# Side-chain chemistry at the interface of a minibinder with BgtE-3419

The site considered here on BgtE-3419, a protein from *Blumeria graminis*, posed a problem of mixed chemistry. Much of it lay in loops, where aromatic and aliphatic side chains were interspersed with charges and exposed backbone groups. A binder had to cover the nonpolar patches while offering partners to any polar groups it removed from water.

The target sequence was: MRYLSAASVAAFSGLLWLAAADGHKSHFYCDPGQSVYIEDIERDEGSGYYTHAQPGDPTGRTGVPYMAHRSAWVGNNGETVPYLIQAYFEYPYYRVFKKVETGWKPCEYYEALVFE

The starting minibinder, of 69 residues, was: MKQLTEAEKELFLNYAYFVHRVLKRRGEISKEESEEIFAKLEEVLNNEGLVPEELEEEVRKGLEYVFSQ

Co-folded model of the target and the binder:
Amino acid sequence: MRYLSAASVAAFSGLLWLAAADGHKSHFYCDPGQSVYIEDIERDEGSGYYTHAQPGDPTGRTGVPYMAHRSAWVGNNGETVPYLIQAYFEYPYYRVFKKVETGWKPCEYYEALVFE
Amino acid sequence: MKQLTEAEKELFLNYAYFVHRVLKRRGEISKEESEEIFAKLEEVLNNEGLVPEELEEEVRKGLEYVFSQ
């Protein structure tokens, strides 16, 4: 059984130093030009932001469904690339997925370094 | 005490952390209230999925919230 992971494990990691070299805001990186920023999620989430789970959406480790916010990026040819955001109990408390041919691909989290 | 399944534990944790983040960000809970929420979560984890009677209503609300539309 895992204890409350939101506690101290969110700490500064070696990834914080790498993120500070390139970025000023914590975010999920999916592909070039396809990022989702934590501050934007936090600003927008609330009543009505997350909608009912759909078949094929990423589930939790036990198979349970998660509600999701659904959106899309618009590519150079006007095509759309769906992505979804789920609230999650493990730090950073969100998961972001990009739609691909085989389903939903998780995006990589980068945390900004906090400066005085 | 009620024995939670692993899926119910996951849903409860997800609900509790979601509620905590929203309320704290909006300034709707104090530091003391935040600490109380985490203490309740720790009780569920330390009891190997057994829910203390005082937390049963909160767990039920969390499970219902996750499945609401």

All structures were modelled rather than measured, and every effect on binding should be read as a prediction.

The binder had three helices and initially met the target mostly through helix 1. Each mutant was made from and compared with the baseline, the best design at that point, and its changes were carried forward only if it became the new baseline. Residues belong to the binder unless identified as the target's.

## Helices 1 and 2

R25F replaced an arginine late in helix 1 that lay against target E42 and E45 and formed a salt bridge with the latter. On the prediction, I judged it a loser for binding. The mutant could not be placed reliably on the target, so the starting interface may have depended on that charge pair.

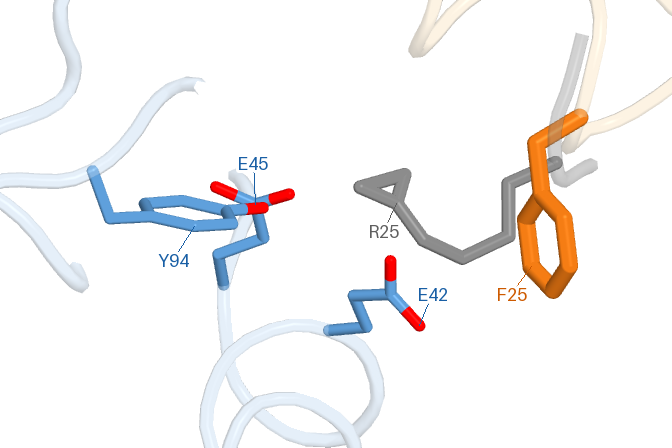
R25F laid onto the earlier design's pose near target E42, E45 and Y94, with the old side chain gray, the new one orange and target residues blue. These views use one predicted model apiece and draw its polar contacts as dashes; only those that persist from model to model count as bonds in the text.

L45I altered a helix 2 leucine that had no persistent contact with the target. When the mutant was set against the baseline, its modelled binding was about the same. The pose shifted, but isoleucine likewise found no steady partner, suggesting that aliphatic shape mattered little here.

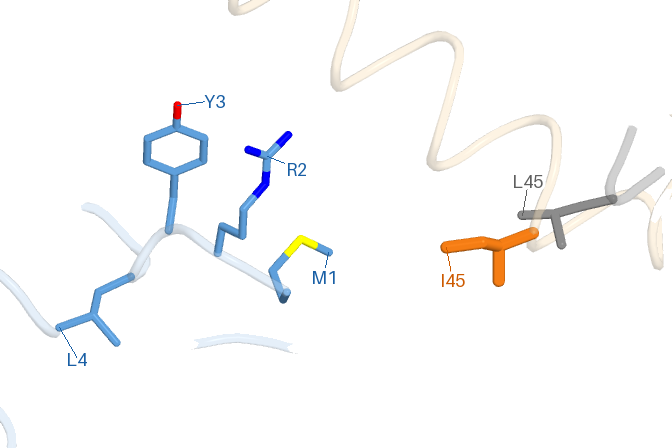
L45I, shown with target M1, R2, Y3 and L4.

E6Q/E10R changed two glutamates early in helix 1. E6 only grazed target T62, whereas E10 rested against target G60, V64, Y66 and F89 and hydrogen-bonded to the target's T62 and Y66 side chains and R61 and T62 backbone. Against the baseline, the mutant lost on predicted affinity. No dependable pose emerged. Arginine cannot replace a carboxylate as a hydrogen-bond acceptor, which made E10R the likelier cause, although this pair did not separate the changes.

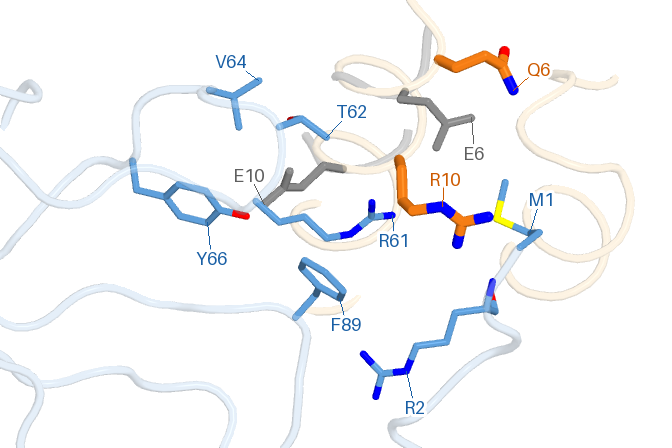
E6Q/E10R laid onto the earlier design's pose, with target residues including R61, T62, V64, Y66 and F89.

Y17F removed the hydroxyl from a helix 1 tyrosine that leaned on target F89 and Y93. Computed binding resembled that of the baseline. Phenylalanine kept both contacts despite a shift in pose, implying that the ring did most of the work.

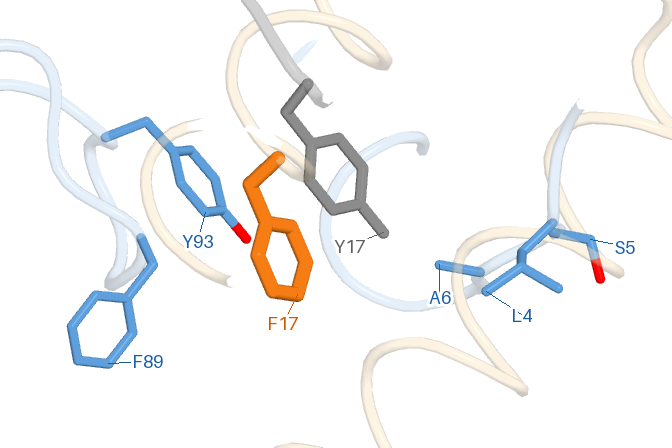
Y17F, shown with target residues including F89 and Y93.

L45K put a long, positively charged side chain in place of the helix 2 leucine, which had no steady target partner. It was expected to improve binding greatly, and the mutant became the baseline. K45 lay against target F89 and E90 and formed a salt bridge with that glutamate. The pose shifted, bringing V22 onto target E45 and the backbone of F67 into a hydrogen bond with target S47. Lysine probably gave helix 2 its own anchor, with methylene groups suited to the aromatic ring and an amine suited to the acid.

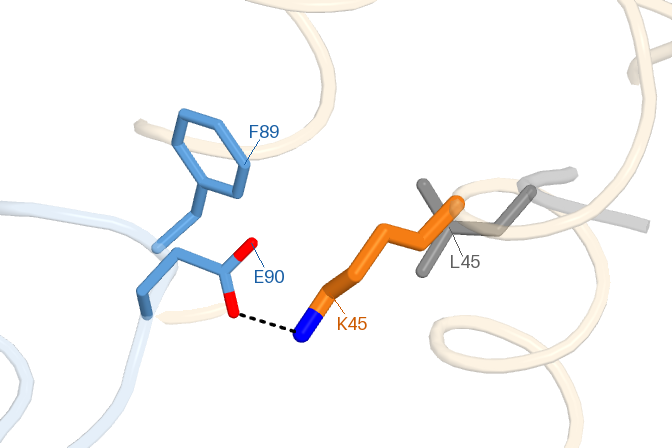
L45K beside target F89 and E90, with the old binder laid onto the new pose.

L13M/K45D changed two neighbours of target F89: L13 on helix 1, and K45, which also paired with target E90. The mutant's affinity was estimated to be far lower than the baseline's. It had no reliable placement. Repulsion between aspartate and target E90 was a plausible cause, but a contribution from methionine could not be excluded.

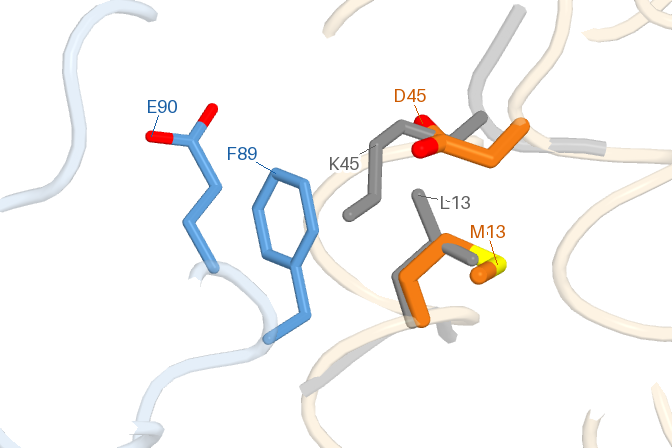
L13M/K45D, shown with target F89 and E90.

## The middle of helix 1

Y15M exchanged a tyrosine touching target M67 for a flexible thioether side chain. I rated it neutral for predicted binding. Methionine met the same target residue, so this contact apparently did not require a ring.

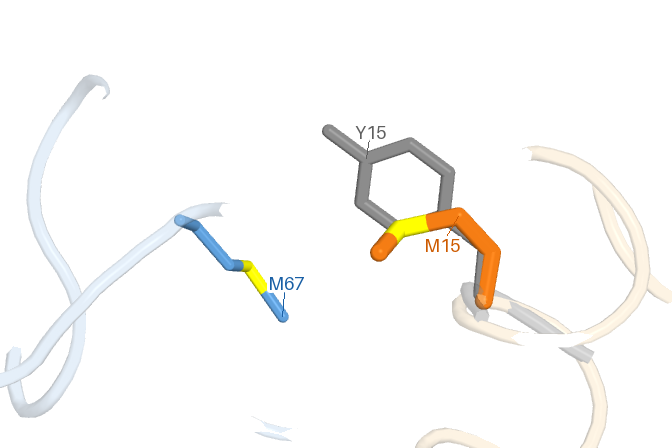
Y15M, shown with target M67.

Y17E/V22I altered the tyrosine against target F89 and Y93 and the valine against target E45. Compared with the baseline, the mutant's computed binding was inferior. Both new residues kept those partners, but the pose moved: Y15 and F18 left target M67, and K45 no longer nestled against target E90. A carboxylate may have suited the aromatic patch poorly, or the larger isoleucine may have displaced the helix.

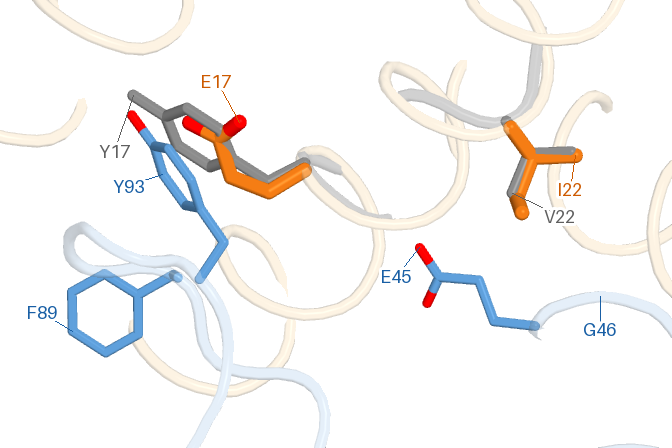
Y17E/V22I near target E45, G46, F89 and Y93, with the old binder laid onto the new pose.

Y15F kept the ring that touched target M67 but deleted its hydroxyl. The mutant tied with the baseline on predicted affinity. The contact persisted, as it had with methionine, consistent with a position that accepted several kinds of hydrophobic surface.

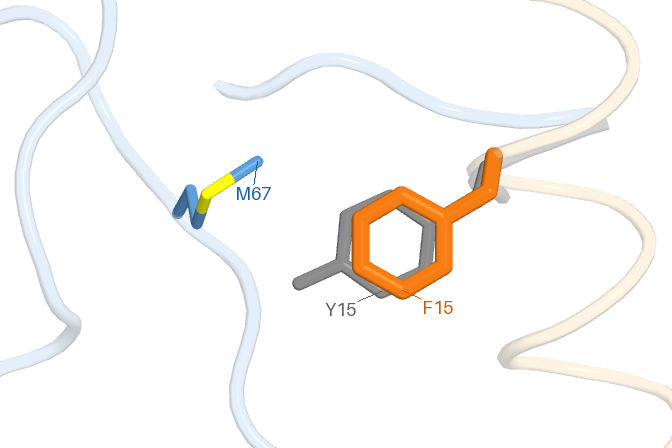
Y15F, shown with target M67.

Y17W enlarged the ring lying against target F89 and Y93. Modelled binding trailed that of the baseline. Tryptophan retained both partners and R25 settled against target E45, but R21 lost its packing with target Y93, K45 its packing with target E90, and F67 its backbone hydrogen bond to target S47. The indole seemed to be accommodated at a cost elsewhere in the interface.

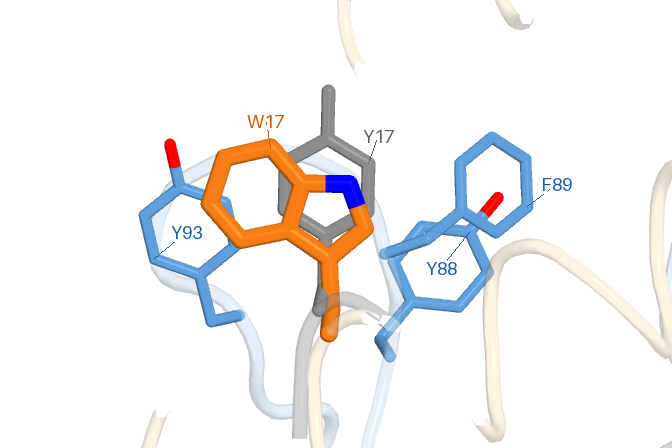
Y17W, shown with target Y88, F89 and Y93.

F18H placed a smaller, more polar ring where phenylalanine touched target E45, G46, Y50 and M67. The change was expected to weaken binding. In a shifted pose, histidine met target Y50 and A87, while Y15 left target M67 and both the R21 salt bridge and the V22 contact with target E45 disappeared. The broad nonpolar face of phenylalanine probably helped to seat this whole stretch of helix.

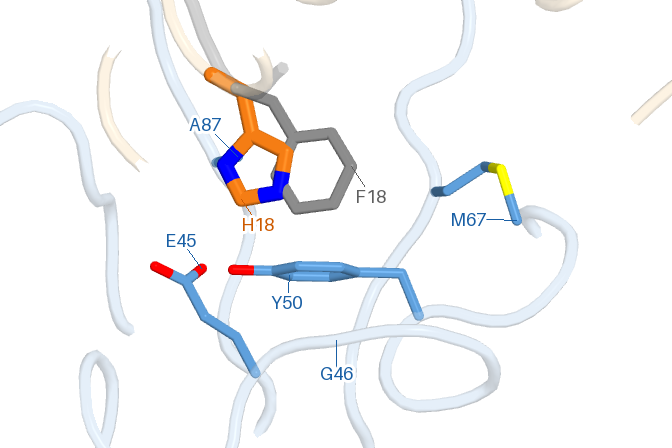
F18H, shown with target E45, G46, Y50, M67 and A87.

## Charged and polar contacts

K45R preserved the charge of the helix 2 lysine that contacted target F89 and paired with target E90. Affinity was estimated to be lower than that of the baseline. Arginine still touched target F89 but made no salt bridge. Positive charge alone thus appeared insufficient, perhaps because the planar guanidinium could not adopt the geometry available to lysine.

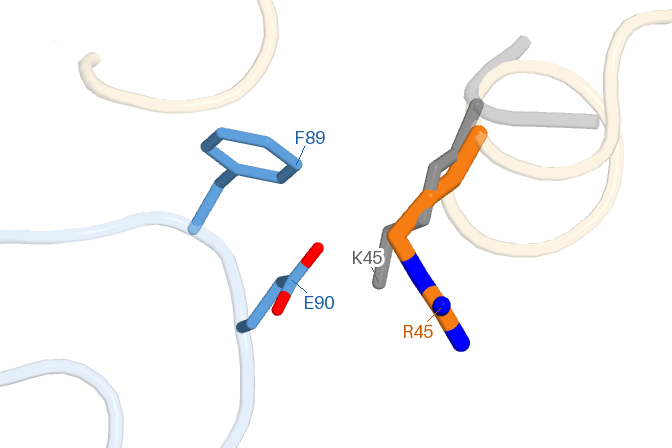
K45R, shown with target F89 and E90.

E6Q neutralized a glutamate that, in this baseline, formed a salt bridge with target R61. I considered it neutral for modelled binding. Glutamine merely brushed target T62, and E10 lost its contact with target G60 and its hydrogen bonds to the backbone of target R61 and T62. These interactions seemed dispensable, which pointed to E10R as the liability in E6Q/E10R, albeit on a different baseline.

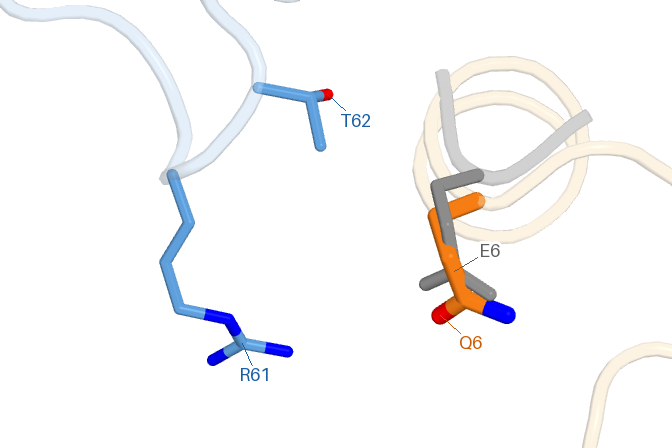
E6Q, shown with target R61 and T62.

R25F was next made in the background containing K45, where the arginine lay against target E42 and formed salt bridges with target E42 and E45. Set against the baseline, the mutant showed superior predicted binding and replaced it. F25 rested on target R43 and G46, and new contacts joined A7 to target T62, F18 to target A87 and R21 to target E45. E10 gave up the same contacts as in E6Q. The same change had been unfavorable in the starting design; with K45 anchoring the binder, the charge pairing may have become expendable, letting a ring exploit the surface left open by the target's glycine.

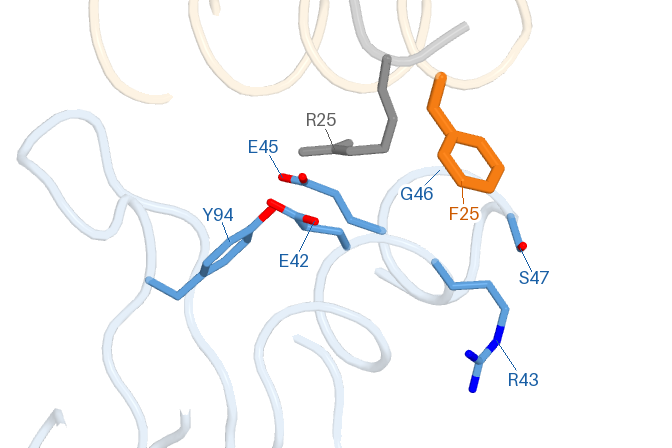
R25F, shown with target E42, R43, E45, G46, S47 and Y94.

N14S shortened a helix 1 asparagine that touched target Y66 and Y88 and hydrogen-bonded to the backbone of target F89. Computed binding fell behind that of the baseline. Serine kept both tyrosine contacts but not the hydrogen bond, presumably for lack of reach. Although F38 gained target Y93, A7 left target T62, and E10 lost its contact with target V64 and its hydrogen bond to target Y66.

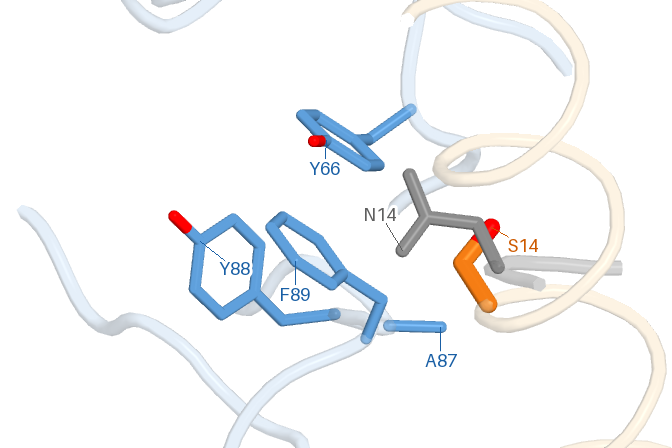
N14S, shown with target Y66, A87, Y88 and F89.

## Helix 3 and the margins of the interface

F67W enlarged a helix 3 phenylalanine that sat against target M67. It was expected to leave binding essentially unchanged. Tryptophan additionally reached target H52, while F18 lost target A87, and the two effects may have offset each other.

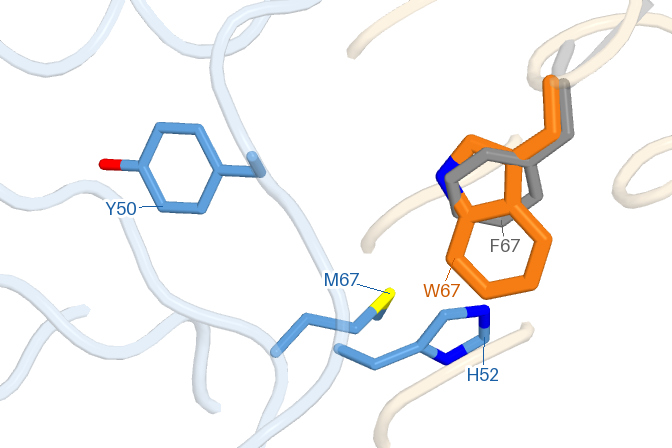
F67W, shown with target Y50, H52 and M67.

V19Y/R26K changed two helix 1 residues: V19, which had no lasting target contact, and R26, which hydrogen-bonded to the backbone of target G46. Affinity was estimated to be far below the baseline's. Neither new residue engaged the target steadily, and R21 lost its hydrogen bond to the backbone of target Y88, although E10 regained target G60 and its bonds to the target backbone. Loss of the arginine hydrogen bonds or crowding by tyrosine within the binder could have been responsible; neither change was tested alone.

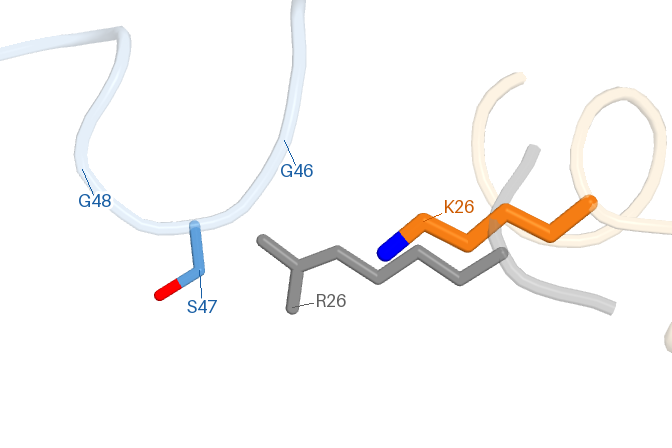
R26K of the V19Y/R26K mutant, shown with target G46, S47 and G48.

N47S/F67M combined a change in a binder loop, where N47 had no steady target partner, with replacement of the ring against target M67. On the prediction, I judged it a winner for binding by a wide margin, and it became the baseline. Binder S47 also lacked a steady partner, binder M67 lay against target M67, and N14 gained a hydrogen bond to the backbone of target P65. Methionine may have fitted more easily, or serine may have adjusted the loop, but the contacts did not explain so large an effect, and neither change could be credited alone.

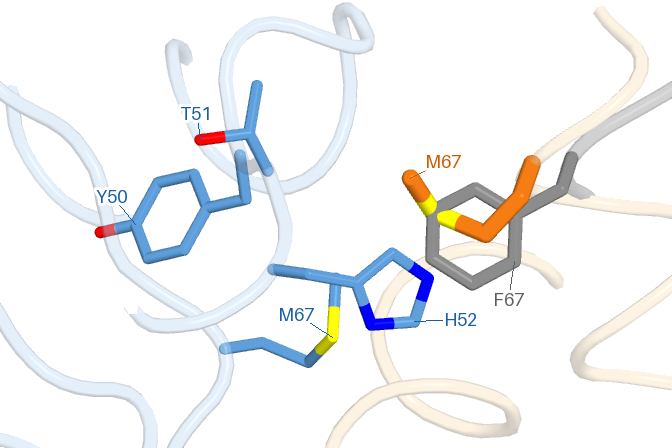
F67M of the N47S/F67M mutant, shown with target Y50, T51, H52 and M67.

## The interface as a whole

The best design carried R25F/L45K/N47S/F67M. It ranked far above the start in predicted binding, and its interface was modelled with confidence.

Its sequence was: MKQLTEAEKELFLNYAYFVHRVLKFRGEISKEESEEIFAKLEEVKNSEGLVPEELEEEVRKGLEYVMSQ

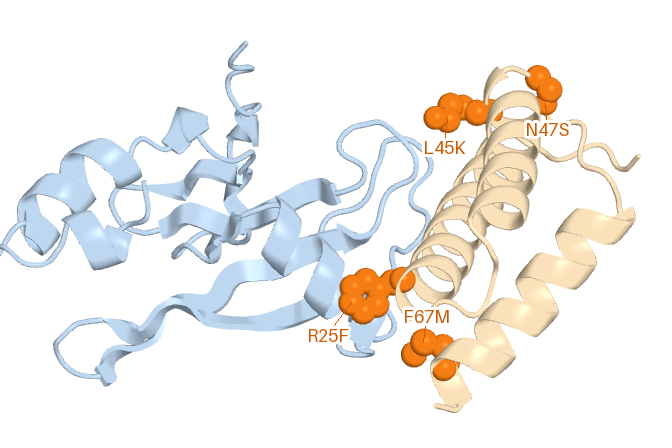
The whole final complex, with the target pale blue, the binder pale orange and side chains that differ from the start as orange spheres.

The predictions favored an interface carried by helix 1 and anchored from helix 2 by lysine at position 45, against target F89 and E90. Along helix 1, they favored glutamate at 10 for hydrogen bonds to target T62 and Y66, asparagine at 14 to reach the target backbone, tyrosine or phenylalanine at 17, and phenylalanine at 18. Phenylalanine at 25 was preferred only once K45 was present. Arginines at 21 and 26 bonded to the target backbone, with R21 also pairing with target E45, though neither was varied alone. Positions 6 and 15 were tolerant, and 67 accommodated several hydrophobic side chains, with methionine favored alongside serine at 47.

The predictions argued against serine at 14, tryptophan at 17, histidine at 18 and arginine at 45. On the weaker evidence of paired changes, they also disfavored reversing the charge at 10 or 45, placing an acid at 17, and combining tyrosine at 19 with lysine at 26.